# A minibinder for a RAP domain-containing protein from Emiliania huxleyi

The starting design is a 68-residue minibinder that lays a helix and part of a sheet against a RAP domain-containing protein from Emiliania huxleyi. Every structure here is modelled, and every effect on binding is a computational judgement rather than a measurement.

Target: MQDTQVTISEFQRSVAVALAAVQHGFEEEHLEPRTGYSIDLALPSSRVAVEVDGPSHFLLPDGRGVRKPNGSTLLKRRLLAAAGWRVISVPFYEWDGFATAKERQTYLQGAVAPLLG

Starting binder: GRRGRIPLSANREFRMKVSRAEFERRARELLEFYRAVAREDGLQMLYSKEDRGDAYVLRITLEPEEEQ

Predicted complex (target, then binder):
């Protein structure tokens, strides 16, 4: 794909650093051939996709402050699931709430460990 | 019958700097997969192919089906 150069955001980098502390063998920007999507952080042996979802991945918050994924985000998750991936979303609004590297690592371990088989 | 307009649709664009033959092969694979998913989910699929001189472009749109 050449419509854009892939640029790893500061957000995605911070998630990758935290994931590396608790998990081995993940790939960044993994090109998934059946869907054509690039997976932000992929664990191919376990078929787990960790997607780093910034503000542009969500609709505006509703009256209760709830942020729902937009259509493009839902499409990506659905297509990756159809290709056999289990998709974990790391939303910016949860990530920004952690104060320490340990909190971030614990969050990722809790999300990923149940899917490792 | 016609149902009300659905506000959500999803678009995907694939820009490829490859030969025409390779573009057609890759596009066929993508379209087959996306169409299968669209059918499973009750979505309609639209697509277009364009030769832009410096690249080939495939666009796929999935949107909710109207009435069954």

The binder's first strand runs past target Gly36 and Tyr37, while its helix reaches from target Pro33 to the helical surface around target Arg78 and Leu79. Target residues are identified as such, and all others are the binder's. Each round is compared with the parent, the best design so far, and mutations carry forward only when they produce a new parent.

## The sheet and the helix

Should R12V+L62S go forward for affinity maturation? Arg12 hydrogen-bonds to the backbone of target Gly36 and lies against target Tyr37, while Leu62, on the third strand, touches target Leu75. No, the pair is predicted to undermine binding badly. Both shorter side chains lose their hold and the binder shifts, bringing Ile6 onto the target and pulling Ala10 off. Either mutation could be responsible.

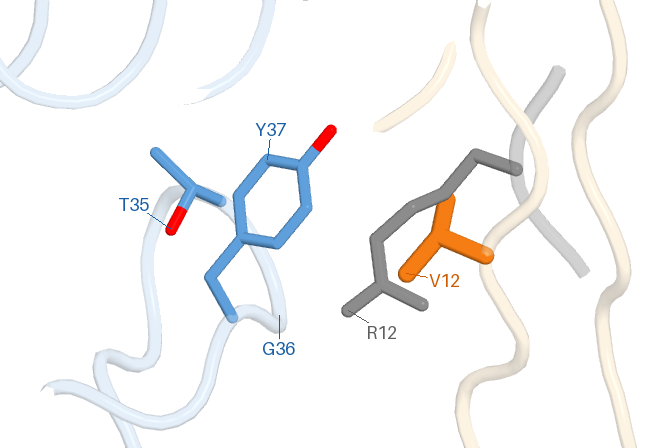
R12V near target Thr35, Gly36 and Tyr37, with the old side chain gray, the new one orange and target residues blue. Here and below, any dashes link polar atoms that lie close in one sampled model; a bond that most other predictions lack is treated as absent in the text.

Is binding up, down or flat after R12Y, which changes only the arginine beside target Gly36 and Tyr37? Far down, by prediction. The binder can no longer be placed reliably. A rigid ring probably cannot reach the target backbone as arginine's flexible, hydrogen-bond-donating side chain does.

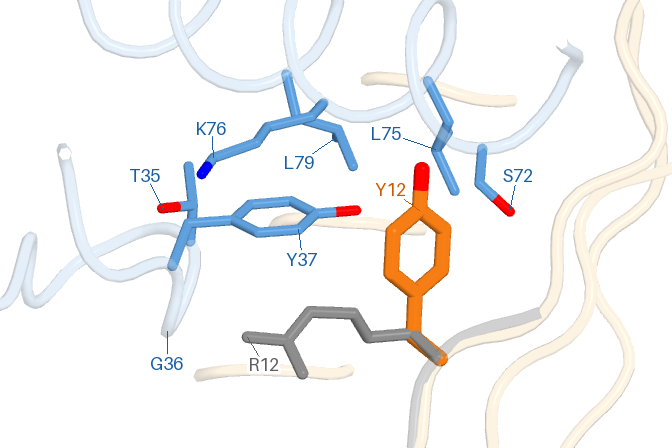
R12Y laid onto the parent's pose, near target Gly36, Tyr37 and Leu75.

Is Y34F a gain, a loss or a wash? Tyr34, in the helix, touches target Thr35 and Leu79 and hydrogen-bonds to the former's backbone. A predicted gain, and this becomes the parent. Phe34 keeps the packing without the bond, and the binder resettles with Ile6 against target Leu59, Lys68 and Asn70. Removing the hydroxyl may allow a more comfortable fit.

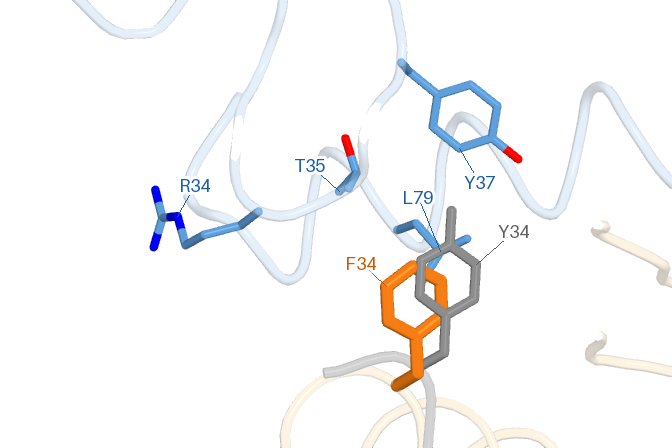
Y34F beside target Thr35, Tyr37 and Leu79.

## The loop before the first strand

Does S9T+E13V strengthen the binder's hold? Ser9 grazes target Gly71, Ser72 and Leu75, and Glu13, on the strand, has no lasting contact. Yes, modelled binding improves, and both mutations join the parent. The contacts are unchanged and offer no explanation. Threonine and valine favor extended backbones, so either might steady the strand.

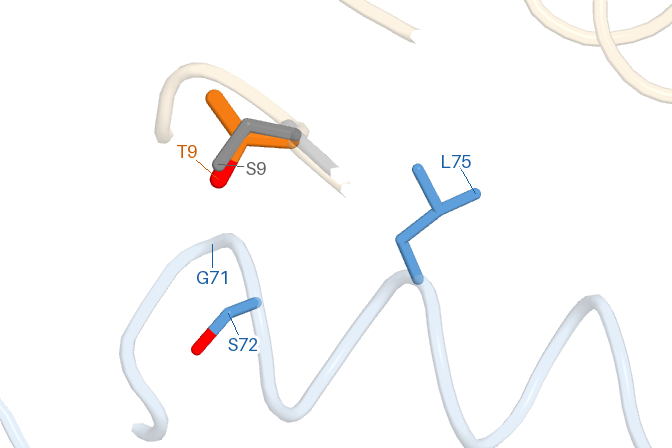
S9T near target Gly71, Ser72 and Leu75.

Is P7H worth taking forward, given that Pro7 only brushes target Gly71? No, it is expected to weaken binding. His7 makes the same faint contact, so the interface supplies no clear reason.

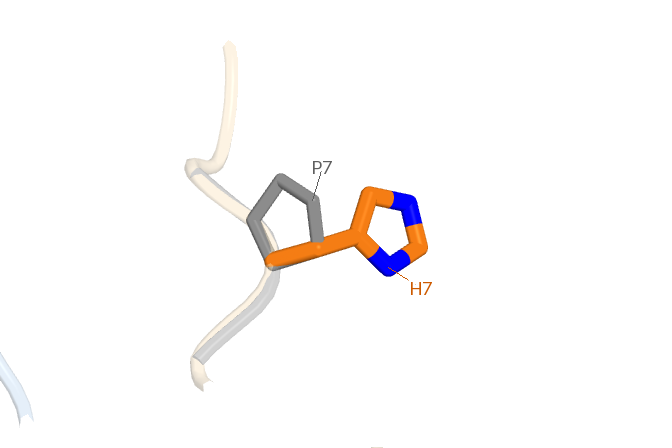
P7H, with no target residue close enough to be drawn.

Which way does binding move after I6T+T9F? Ile6 nestles among target Leu59, Lys68, Asn70 and Leu74, while Thr9 skims target Gly71, Ser72 and Leu75. Down, in the prediction. Thr6 keeps only target Asn70 and Leu74, and Phe9 remains peripheral. A more polar residue at position 6 may suit this patch poorly, though the mutations are not separated.

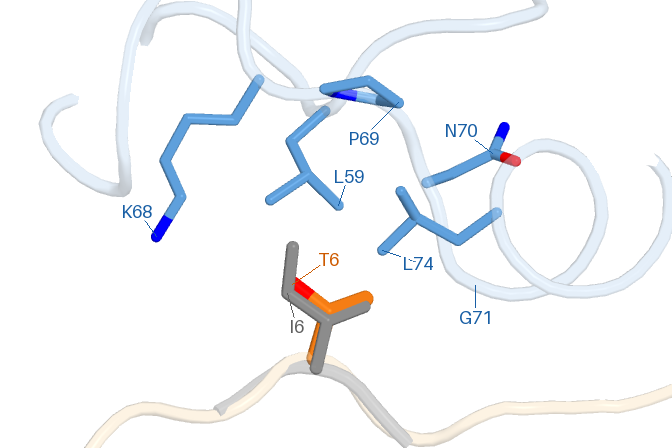
I6T among target Leu59, Lys68, Asn70 and Leu74.

## Around target Thr35 and Arg78

Would you call R12Y+L62V a gain, a loss or a wash? Arg12 now bonds to the backbones of target Thr35 and Gly36, beside target Tyr37, and Leu62 touches target Leu75. A large predicted loss. No dependable arrangement emerges. R12Y alone did the same earlier, so this says little about Val62.

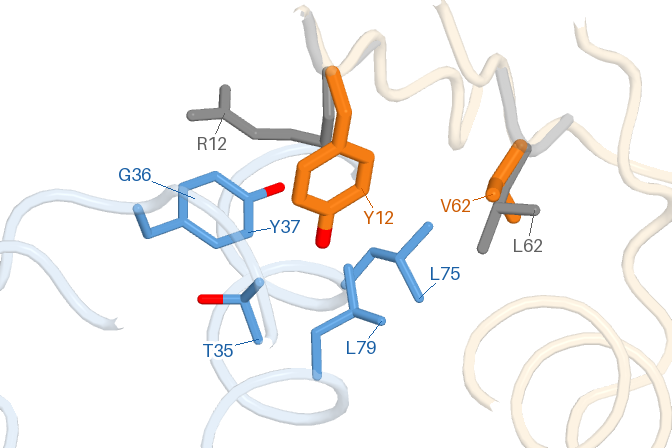
R12Y+L62V laid onto the parent's pose, near target Gly36, Tyr37 and Leu75.

Does F14L+F33M tighten the grip? Phe14, on the strand, covers target Thr35 and Gly36, and Phe33, in the helix, spans target Arg34, Thr35, Leu79, Ala82 and Ala83. No, computed binding is much weaker. Leu14 loses contact, Met33 retains only target Thr35 and Leu79, and the binder moves, rearranging its loop contacts. Broad rings probably cover these surfaces better than aliphatic chains.

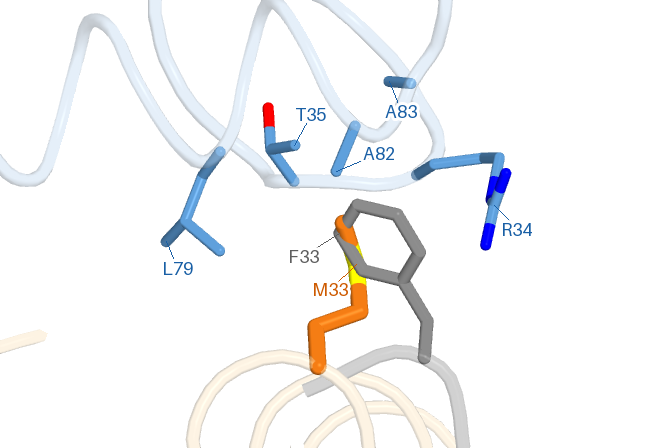
F33M beside target Arg34, Thr35, Leu79, Ala82 and Ala83.

Should R12L+F14L advance, replacing both strand residues that meet target Thr35 and Gly36? No, it is predicted to damage binding severely. The binder's position becomes uncertain. Leucine offers neither hydrogen-bond donors nor a flat face, and either absence could matter.

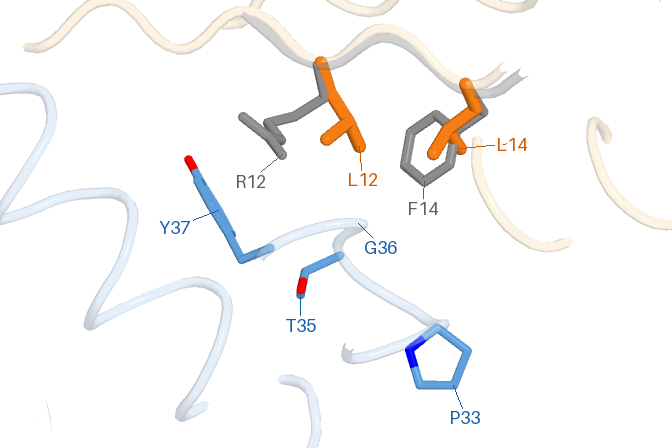
R12L+F14L laid onto the parent's pose, near target Thr35, Gly36 and Tyr37.

Up, down or flat after L30R+D41E? In the helix, Leu30 touches target Arg34, and Asp41 forms a salt bridge with target Arg78. Predicted binding goes up, making this the parent. Arg30 donates a hydrogen bond to the backbone of target Pro33, and the longer Glu41 preserves the salt bridge. The new bond or the extra reach could explain it.

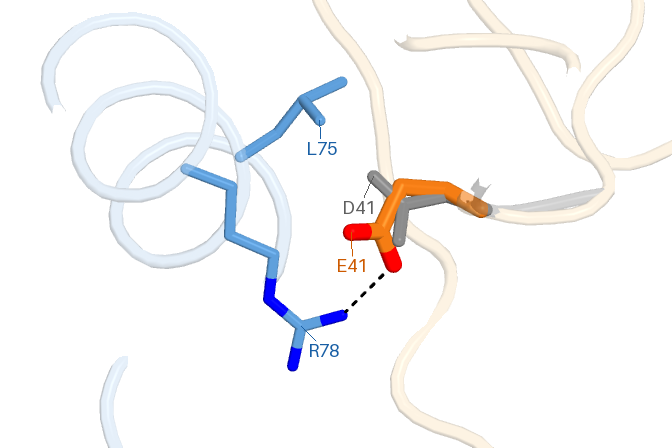
D41E near target Leu75 and Arg78.

## The loop, the helix end and the strand

On this parent, is P7H a gain, a loss or a wash? Pro7 still just brushes target Gly71. A computed wash. His7 grazes target Gly71 and Ser72, and Thr9 settles against the latter. The earlier penalty may depend on the surrounding design.

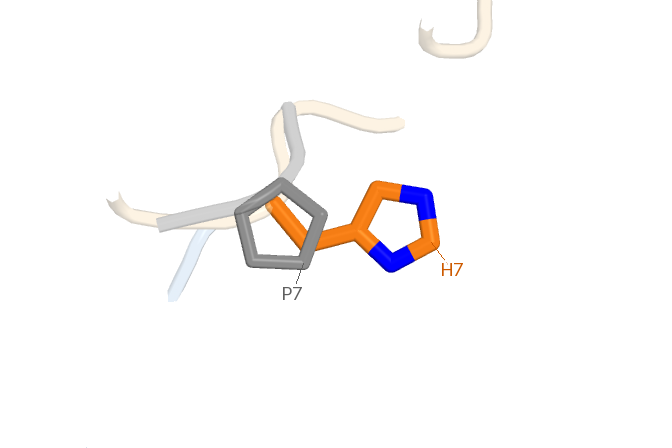
P7H on the current parent, with no target residue near enough to be drawn.

Does T9F+E41N improve the hold? Thr9 skims target Gly71, Ser72 and Leu75, and Glu41 pairs with target Arg78. No, predicted binding stays roughly level. Phe9 remains marginal, while Asn41 hydrogen-bonds to target Arg78. A neutral acceptor may be enough there.

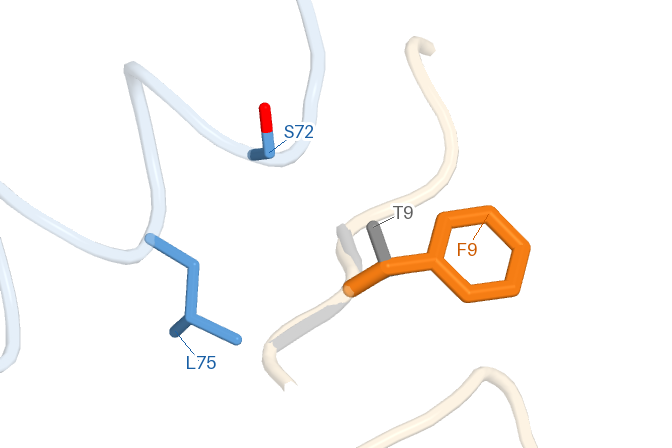
T9F near target Ser72 and Leu75.

Does F14R belong in affinity maturation? The ring of Phe14 rests over target Thr35 and Gly36. No, it is expected to weaken binding greatly. Arg14 leaves that spot and only grazes target Leu31. Glycine exposes a flat stretch of backbone, which a ring probably covers better than a flexible, charged chain.

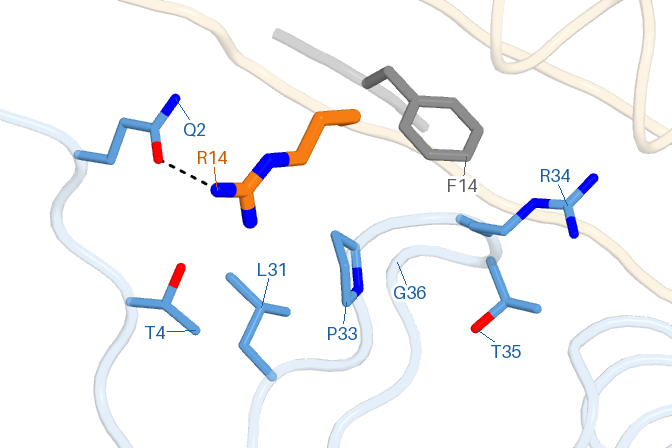
F14R near target Leu31, Thr35 and Gly36.

Where does binding go after I6P+E41N? Ile6 touches target Leu59, Lys68, Asn70 and Leu74, and Glu41 bridges to target Arg78. It stays flat in the prediction. Pro6 keeps only target Leu59, and Asn41 again bonds to target Arg78. Since proline sheds more contacts than threonine did, lost packing alone is unlikely to explain the drop with I6T+T9F.

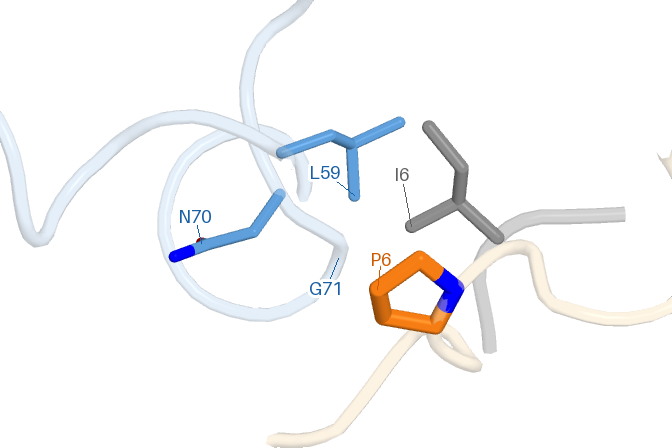
I6P near target Leu59, Asn70 and Gly71, with the old binder laid onto the new pose.

## Along target Pro33 to Tyr37

Gain, loss or wash for F14Y+R30A? Phe14 covers target Thr35 and Gly36, and Arg30 bonds to the backbone of target Pro33. A heavy predicted loss. Tyr14 stays over target Gly36 and bonds to the backbone of target Thr35, but Ala30 reaches nothing. The added hydroxyl, the missing arginine or both could be at fault.

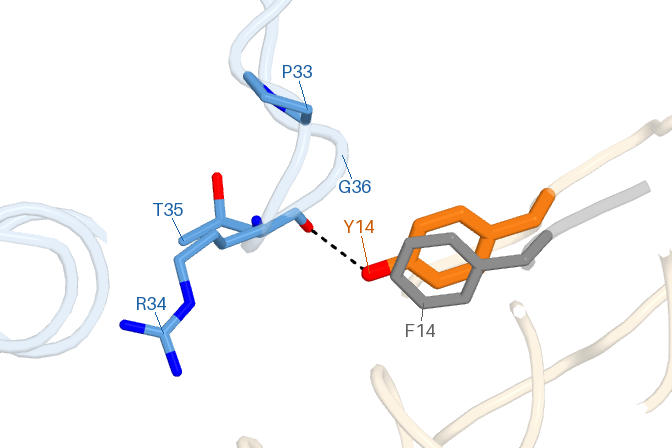
F14Y beside target Pro33, Thr35 and Gly36.

Does R12F strengthen binding? Arg12 bonds to the backbones of target Thr35 and Gly36 and leans on target Tyr37. No, modelled binding weakens. Phe12 touches target Tyr37 and Leu79 but cannot make those bonds, and Ile6 slips from target Lys68 and Asn70. Hydrophobic contact apparently cannot replace the polar anchor.

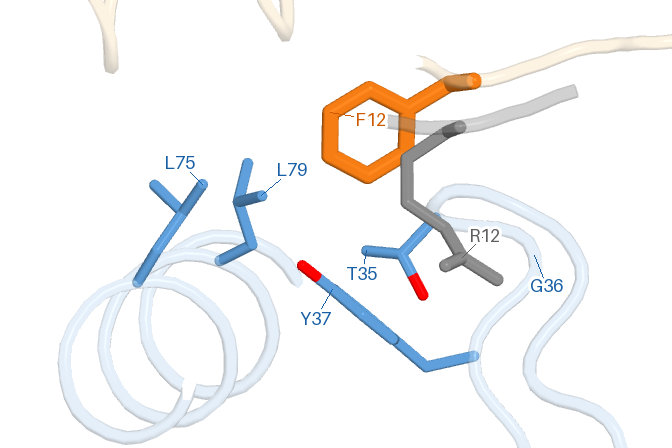
R12F near target Gly36, Tyr37 and Leu79.

Should R12N+F33E be carried on? Arg12 holds the backbone at target Thr35 and Gly36, and Phe33 lies across target Arg34, Thr35, Ala82 and Ala83. No, predicted binding falls steeply. The model finds no trustworthy placement. Asparagine is probably too short, and glutamate would put a charge against the target's alanines.

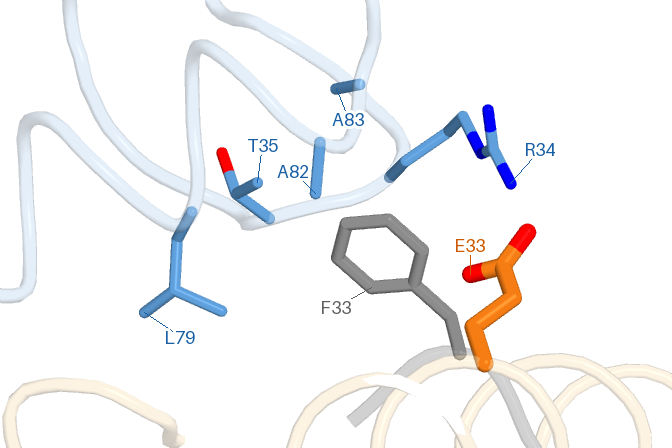
F33E laid onto the parent's pose, near target Arg34, Ala82 and Ala83.

Is binding up, down or flat after F33Y, which adds a hydroxyl to the ring touching target Arg34, Thr35, Ala82 and Ala83? Sharply down, as computed. Tyr33 keeps those contacts and adds hydrogen bonds to the backbones of target Leu79 and Ala83, so the contacts do not explain it. Burying a hydroxyl here may cost more than the bonds repay.

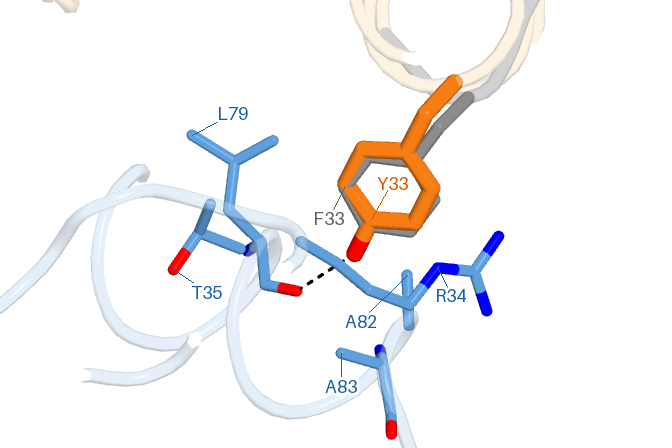
F33Y beside target Leu79, Ala82 and Ala83.

Is R12Y+E41T a gain, a loss or a wash? Arg12 bonds to the backbone at target Thr35 and Gly36, and Glu41 pairs with target Arg78. A large predicted loss. Tyr12 bonds to target Tyr37 instead and touches target Leu79, Thr41 meets target Arg78 without a salt bridge, and Ile6 loses much of its contact. Given the earlier rounds, R12Y is the likelier cause.

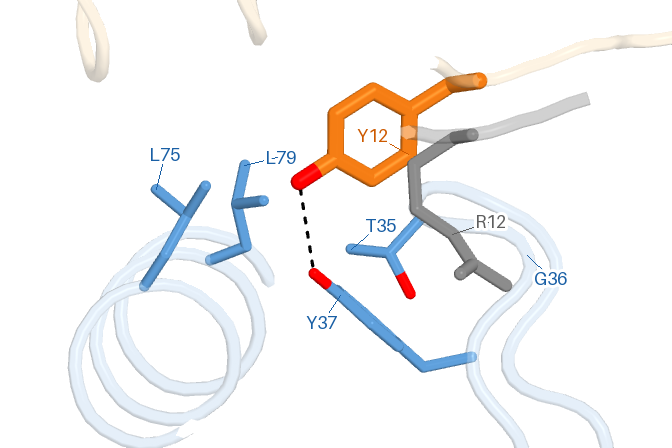
R12Y near target Gly36, Tyr37 and Leu79.

## What this target asks of a binder

The best design carries S9T+E13V+L30R+Y34F+D41E. Its interface is modelled with confidence, and it is predicted to bind far better than the starting design.

Final binder: GRRGRIPLTANRVFRMKVSRAEFERRARERLEFFRAVAREEGLQMLYSKEDRGDAYVLRITLEPEEEQ

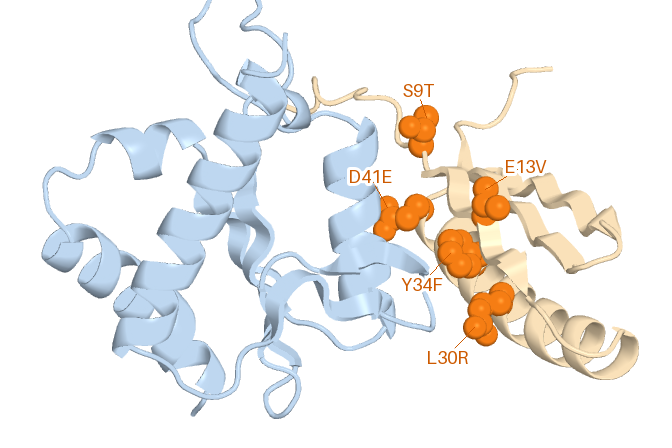
The final complex, with the target pale blue, the binder pale orange and side chains that differ from the start as orange spheres.

The predictions favor Arg12 donating hydrogen bonds to the backbone of target Thr35 and Gly36, with Phe14 covering the same stretch. They favor phenylalanine at position 33, against target Ala82 and Ala83, and at position 34, against target Thr35 and Leu79. Arg30 reaching target Pro33 and Glu41 facing target Arg78 are favored as a pair, though neutral Asn41 appears tolerated. Leu8, Ala10, Val37, Leu43 and Leu62 supply nonpolar contact along target Leu74, Leu75 and Leu79, but none is tested alone.

The loop looks more forgiving, and Thr9 with Val13 helps for reasons the contacts leave open. The predictions argue against replacing Arg12, Phe14 or Phe33, and against tyrosine at position 33 or 34, where an extra hydrogen bond accompanies weaker computed binding.